User: The target is 8-oxo-dGTP diphosphatase from Bacillota, with this sequence: MNAAERTVAAVKGVIVNEGKILMVQRSAQDETGAGSWECPGGKIDFGEELEAALVREIREETGITVQVENILYASSFQTDPSRQVVLLTYLCRTQEQDVTLSPEHAHYLWASKEQAKRKMPAAILEDFEKHGVFELREWENE

The starting antibody Fv, with heavy (HC) and light (LC) chains each numbered sequentially, is: VH: QVQLVQSGAELKKPGASVKLSCKASGYTFTEHHISWVKQATGQGLEWIGEINPQSGSTYYNEKFKGRATLTADKSTSTAYMELRSLRSEDSAVYFCAREDYTFWMDIWGTGTTVTVSS VL: DIQMTQSPSSLSASVGDRVTITCKASDHINNLLAWYQQKPGQAPRLLISGASTRATGVPSRFSGSGTGKDYTLTISSLQPEDFATYYCQQDFGDTITFGGGTKVEIK

Backbone model:
Amino acid sequence: MNAAERTVAAVKGVIVNEGKILMVQRSAQDETGAGSWECPGGKIDFGEELEAALVREIREETGITVQVENILYASSFQTDPSRQVVLLTYLCRTQEQDVTLSPEHAHYLWASKEQAKRKMPAAILEDFEKHGVFELREWENE
Amino acid sequence: QVQLVQSGAELKKPGASVKLSCKASGYTFTEHHISWVKQATGQGLEWIGEINPQSGSTYYNEKFKGRATLTADKSTSTAYMELRSLRSEDSAVYFCAREDYTFWMDIWGTGTTVTVSS
Amino acid sequence: DIQMTQSPSSLSASVGDRVTITCKASDHINNLLAWYQQKPGQAPRLLISGASTRATGVPSRFSGSGTGKDYTLTISSLQPEDFATYYCQQDFGDTITFGGGTKVEIK
Repeated sequence: MNAAERTVAAVKGVIVNEGKILMVQRSAQDETGAGSWECPGGKIDFGEELEAALVREIREETGITVQVENILYASSFQTDPSRQVVLLTYLCRTQEQDVTLSPEHAHYLWASKEQAKRKMPAAILEDFEKHGVFELREWENE
Repeated sequence: QVQLVQSGAELKKPGASVKLSCKASGYTFTEHHISWVKQATGQGLEWIGEINPQSGSTYYNEKFKGRATLTADKSTSTAYMELRSLRSEDSAVYFCAREDYTFWMDIWGTGTTVTVSS
Repeated sequence: DIQMTQSPSSLSASVGDRVTITCKASDHINNLLAWYQQKPGQAPRLLISGASTRATGVPSRFSGSGTGKDYTLTISSLQPEDFATYYCQQDFGDTITFGGGTKVEIK
């Protein structure tokens, strides 16, 4: 193994409320993915439990508190030749709709299924399709 | 230079169909959605729908669903809009527009005038 | 669908005037709003995205502001080339919708 090569873990939440999911748009000042729409989440701190990390990241980024339900899928990708991200994507629920964004995000949207398909980057869409995220019953307003 | 070149004017009778083209150049065609927008004479702008050229996925204004069909040809970097069962109120200029990475229409085509008359 | 109501529908102003155009959404749109300029016989041109971000190459005399349902495009010092119709557009709802337009005429 090359000493410069690193694997990091990150968590993301598919946060459902009333048939919609929370999407956030990266700030124009972000070095990676400026202006891209994504699910909230972030890197795990050393020693941190996965679901606790996700609740913390979502609260920091959006000001809302979520209940983590279950993992939807895991994926991995490289951000450069020496850095791999292992991403764990969870289903989350909340009753809170009032979002207060941290500075790394410019806008948010409670997205319908069609809006999510329209706005998500291709890689995320491929994962959502592959893992049946668009088939979740949570898209139906219950 | 980033450019969207649209096909020429069309004169059609009621009940006919029209298929408009929008050829992209100067950027990677598959990395940007293409929207279609209608502007009738003396009227404002109306969104018809959009297509993701990478996947072929389409998203329609419900008003046009069932009459409009959006397609894209990756090999020619060309988006198409077909509008069926034309009526006089379909007489308009039809624009294609590229969406930037944040989904705002940053580059617009030249527009195609469609005239529907008996 | 979210309706976008622009006002005024038209105005006349002199070179150098400050011009303000408003756009009211029928529901909160969370700053997911753009402004476009369209000159006669031409395609629209993006001026402002995200309620307040100027597009590349747009002069600094154009600025956007607003929150919630109420948004404003301001031209701080009107120039002869600013004769055009201006449209707002939202992308918060499932369907993209535009305002009815504001025609700006130079005296």

Expert: Every structure and every effect on binding discussed here is computed rather than measured.

User: What does LC D91Y do in the first round?

Expert: It brings a large predicted loss. LC D91, in CDR-L3, forms salt bridges with target R118 and K119, and with tyrosine there the antibody has no reliable placement. Removing a negative charge beside these basic residues probably hurts, and the bulky ring may add to the problem.

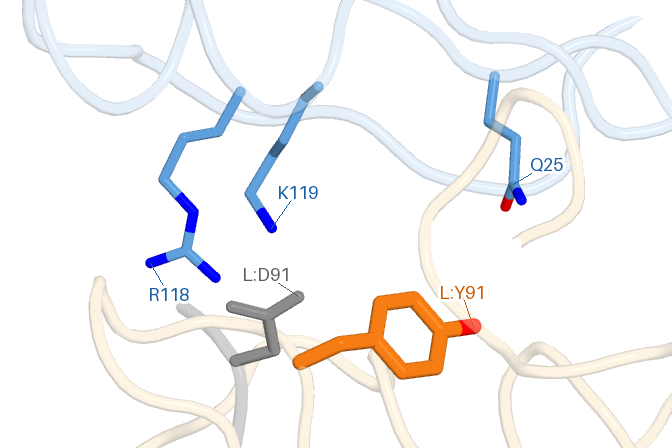
LC D91Y is shown with target Q25, R118 and K119, with the old side chain in gray, the new one in orange and the target's residues in blue. These views use one predicted model apiece and draw its polar contacts as dashes; some don't hold up in repeat predictions, and the text doesn't count them.

User: What about LC N30I/G50S?

Expert: The pair comes out far behind in the prediction. LC N30 in CDR-L1 rests against target Y108, while LC G50 in CDR-L2 only grazes target H107. The edits remove a polar amide and add a side chain where there was none, but the resulting pose is too uncertain to show which matters.

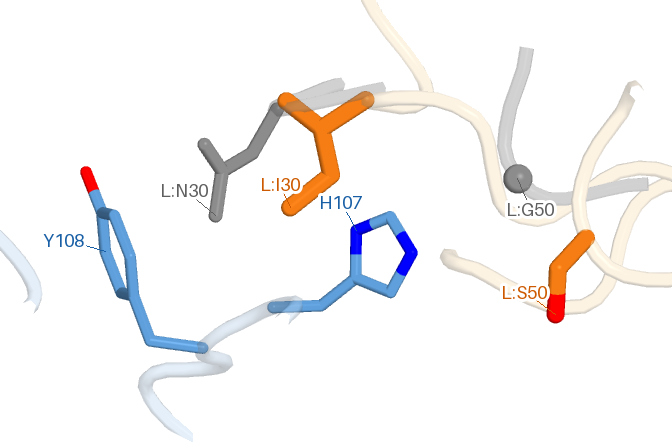
LC N30I/G50S is shown with target H107 and Y108.

User: How does HC Y59G fare?

Expert: It is predicted to weaken binding greatly. HC Y59, in CDR-H2, lies against target K117 and R118 and hydrogen-bonds to the K117 backbone. No dependable pose emerges with glycine, plausibly because it offers neither a ring to cover those long side chains nor a hydroxyl to reach the backbone.

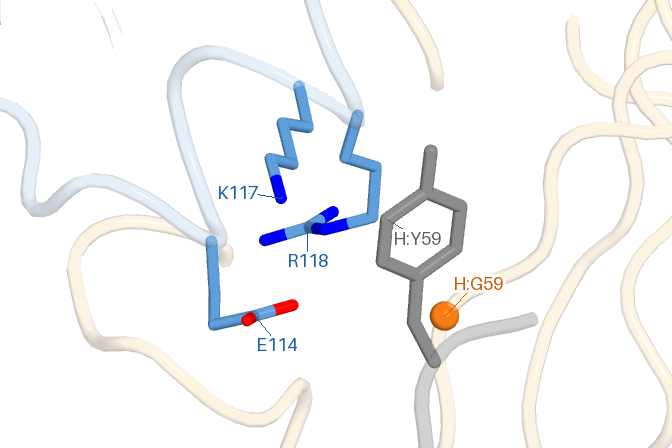
HC Y59G is shown with target E114, K117 and R118.

User: And LC D91E/G93L?

Expert: That design is far inferior by the score. Originally, LC D91 pairs with target R118 and K119, and the backbone of LC G93 hydrogen-bonds to target Q115. Glutamate keeps the charge with a longer reach, and leucine adds bulk to CDR-L3. Either could disturb the loop, but the modelled complex is too doubtful to say.

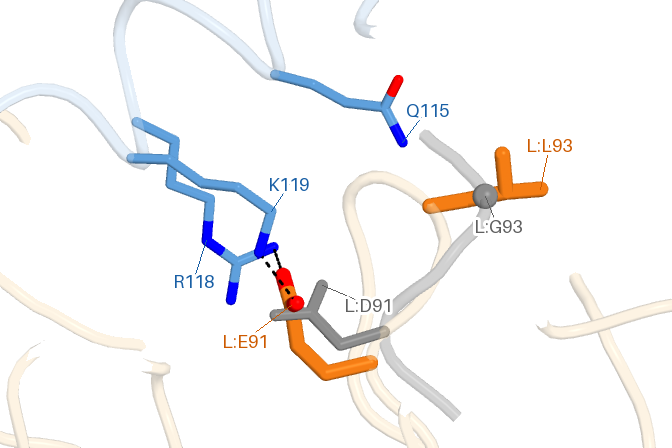
LC D91E/G93L is shown with target Q115, R118 and K119.

User: What happens with HC F103M/LC L32V?

Expert: Predicted binding is sharply reduced. HC F103 in CDR-H3 sits against target W37, R118 and K119, and LC L32 in CDR-L1 against target W37, H107 and L109. Both replacements are hydrophobic, yet the model finds no convincing arrangement. Shape may matter around W37, though the effects of the two edits cannot be separated.

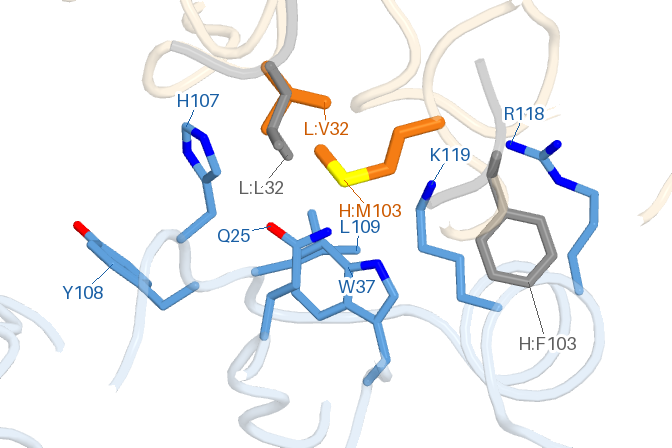
HC F103M/LC L32V is shown with target Q25, W37, H107, Y108, L109, R118 and K119.

User: What does HC T102D give?

Expert: It gives a large predicted loss. HC T102, in CDR-H3, nestles against target Q25 and G35, and with aspartate the docking becomes uncertain. A likely reason is that a charge pressed against these neutral residues gives up water without finding an opposite charge.

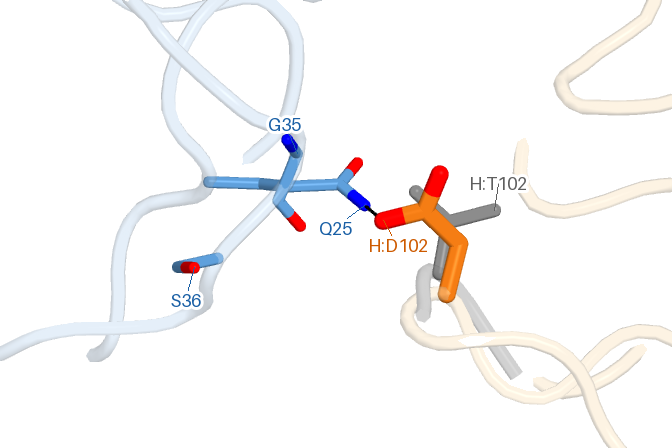
HC T102D is shown with target Q25, G35 and S36.

User: How about HC E50F?

Expert: By the score, it is much inferior. HC E50 in CDR-H2 lies against target R118 and forms a salt bridge with it. Phenylalanine yields no trustworthy pose, which suggests that a ring cannot stand in for the acid. The starting design remains the running best.

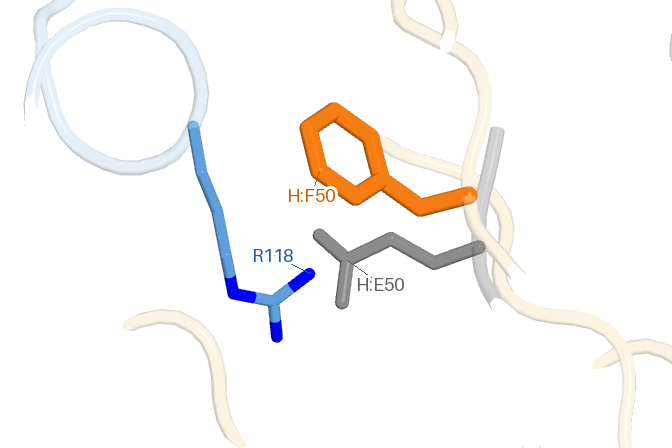
HC E50F is shown with target R118.

User: What does HC Y101Q do?

Expert: It comes out ahead in the prediction. This CDR-H3 position only brushes target G35, whether it holds tyrosine or glutamine, so the contacts do not explain the gain. HC Y101Q is carried forward into the running best.

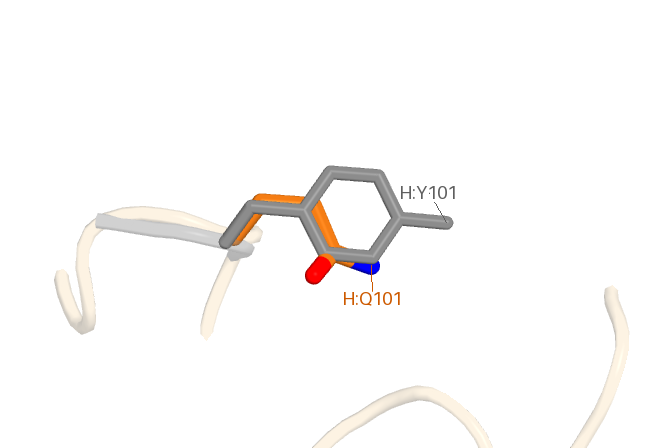
HC Y101Q is shown, with no target residue near enough to draw.

User: And LC G93S on that design?

Expert: Predicted binding is essentially unchanged. Serine keeps the backbone hydrogen bond that glycine makes to target Q115, while elsewhere LC L32 loses contact with target L109. A small side chain seems tolerable here without adding anything, and the running best keeps glycine.

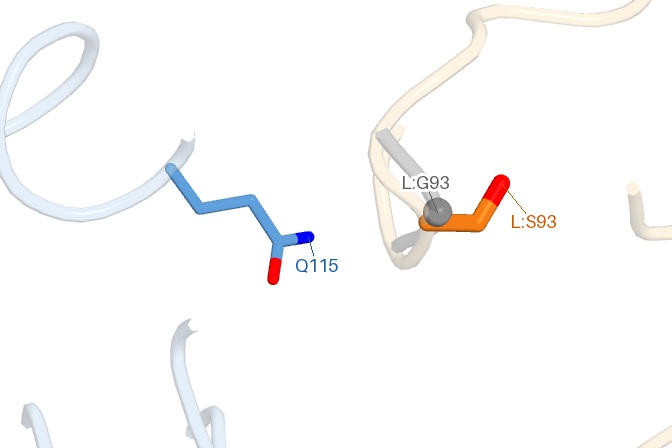
LC G93S is shown with target Q115.

User: How does LC F92H compare?

Expert: It is superior by the score and joins the running best. Like phenylalanine, histidine at this CDR-L3 position leans on target L109 and hydrogen-bonds through its backbone to target Q115. A smaller, more polar ring may suit the surroundings, but the unchanged contacts leave the reason open.

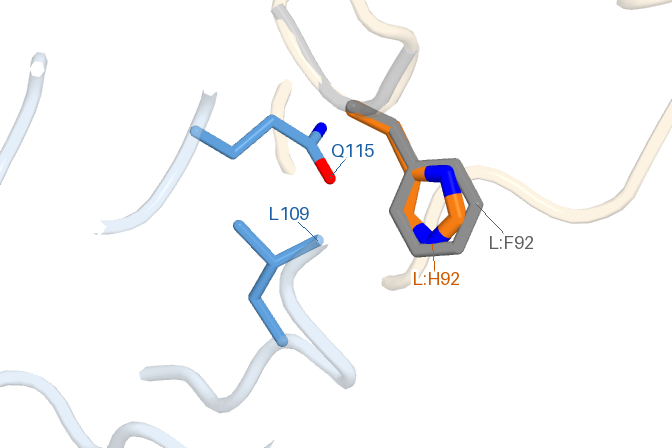
LC F92H is shown with target L109 and Q115.

User: What comes of HC E50F/LC D94G?

Expert: The pair falls far behind the running best in the prediction. HC F50 still touches target R118 but cannot form the salt bridge. LC D94, in CDR-L3, hydrogen-bonds to target S112, whereas glycine merely skims target Q115. HC Y59 also loses its bond to the target K117 backbone and its contact with R118.

New interactions appear: HC E99 forms a salt bridge with target R118, the HC F103 backbone bonds to R118, and the LC N30 backbone bonds to target H107. These apparently do not compensate. The result agrees with the loss from HC E50F alone, leaving the share of LC D94G unknown.

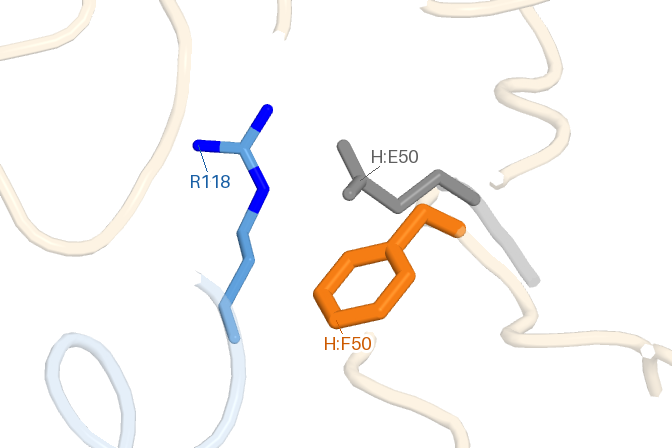
HC E50F is shown with target R118.

User: What about LC D91E by itself?

Expert: It is predicted to weaken binding, so the running best keeps aspartate. Glutamate preserves the salt bridges to target R118 and K119 and now also presses against R118, which gains a salt bridge from HC E99. The contacts alone do not account for the loss. Together with the tyrosine result, it suggests that the position needs both a negative charge and a short side chain.

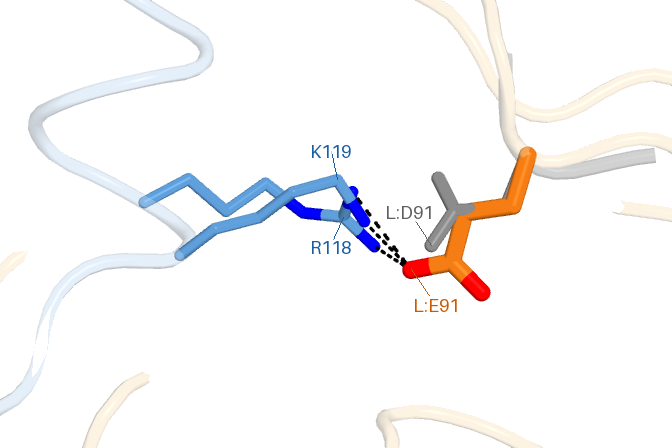
LC D91E is shown with target R118 and K119.

User: How does HC T102S/F103H do?

Expert: Predicted binding is improved, and both edits enter the running best. Where HC T102 simply rests against target Q25 and G35, serine hydrogen-bonds to Q25 and to the G35 backbone. HC F103 contacts target W37 and K119 in the preceding design; histidine gives up W37, stays against K119 and hydrogen-bonds to its backbone. LC D91 also gains a backbone hydrogen bond to target K119.

Neutral polar groups may satisfy this patch better than packing alone, which would fit the poor result for aspartate at HC 102. Neither edit is tested alone, so the credit belongs to the pair.

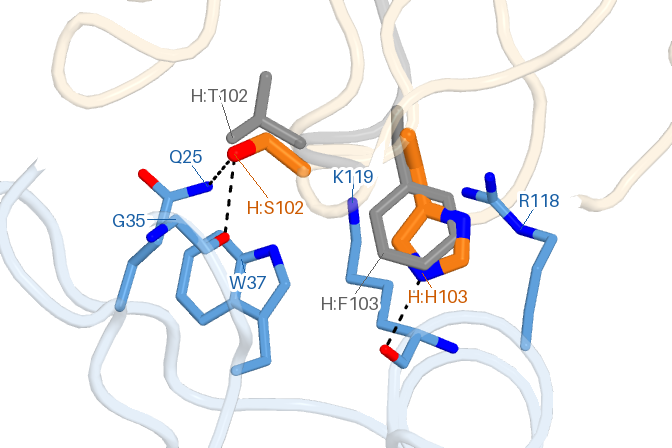
HC T102S/F103H is shown with target Q25, G35, W37, R118 and K119.

User: And HC Y59Q/LC G50T?

Expert: The result is a large predicted loss, and neither edit is kept. HC Y59 covers target K117 and R118 and bonds to the K117 backbone, while LC G50 sits at the fringe of target H107. After the edits, the antibody's position cannot be assigned with confidence. Losing the tyrosine ring is a plausible cause, given HC Y59G, but the threonine could contribute too.

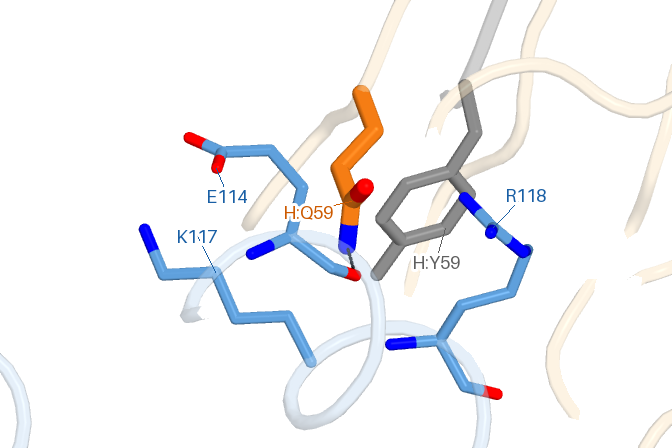
HC Y59Q is shown with target E114, K117 and R118.

User: Which design is best overall?

Expert: The one carrying HC Y101Q/T102S/F103H and LC F92H. It comes out far ahead of the start in the prediction, with a confidently modelled interface.

Its sequence is: VH: QVQLVQSGAELKKPGASVKLSCKASGYTFTEHHISWVKQATGQGLEWIGEINPQSGSTYYNEKFKGRATLTADKSTSTAYMELRSLRSEDSAVYFCAREDQSHWMDIWGTGTTVTVSS VL: DIQMTQSPSSLSASVGDRVTITCKASDHINNLLAWYQQKPGQAPRLLISGASTRATGVPSRFSGSGTGKDYTLTISSLQPEDFATYYCQQDHGDTITFGGGTKVEIK

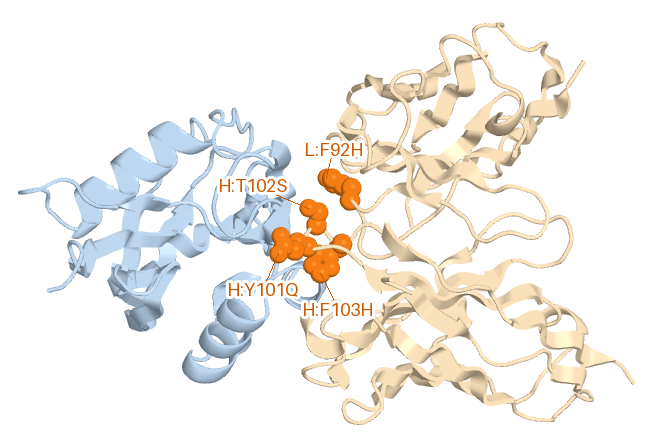
The whole final complex is shown with the target in pale blue, the binder in pale orange and the side chains that differ from the start as orange spheres.

User: What does this target want from a binder?

Expert: The predictions favor acids facing the basic helix residues R118 and K119 of the target: glutamate at HC 50 and the shorter aspartate at LC 91. HC H33 also rests against target R118, and tyrosine at HC 59 covers K117 and R118 while bonding to the backbone.

In CDR-H3, they favor neutral polar side chains: glutamine at HC 101, and the combination of HC S102 toward target Q25 and G35 with HC H103 toward target K119. In CDR-L3, histidine is preferred to phenylalanine at LC 92 beside target L109, glycine or serine serves at LC 93 beside Q115, and LC D94 bonds to S112. The best design also retains hydrophobic LC L32 against target W37, H107 and L109, and LC N30 against Y108, although neither is varied alone.

The predictions disfavor replacing the acids at HC 50 or LC 91 with aromatic rings, lengthening LC D91, removing the HC Y59 ring and placing a negative charge at HC 102. Adding a side chain at LC G50 calls for caution, though its predicted losses come only alongside other edits.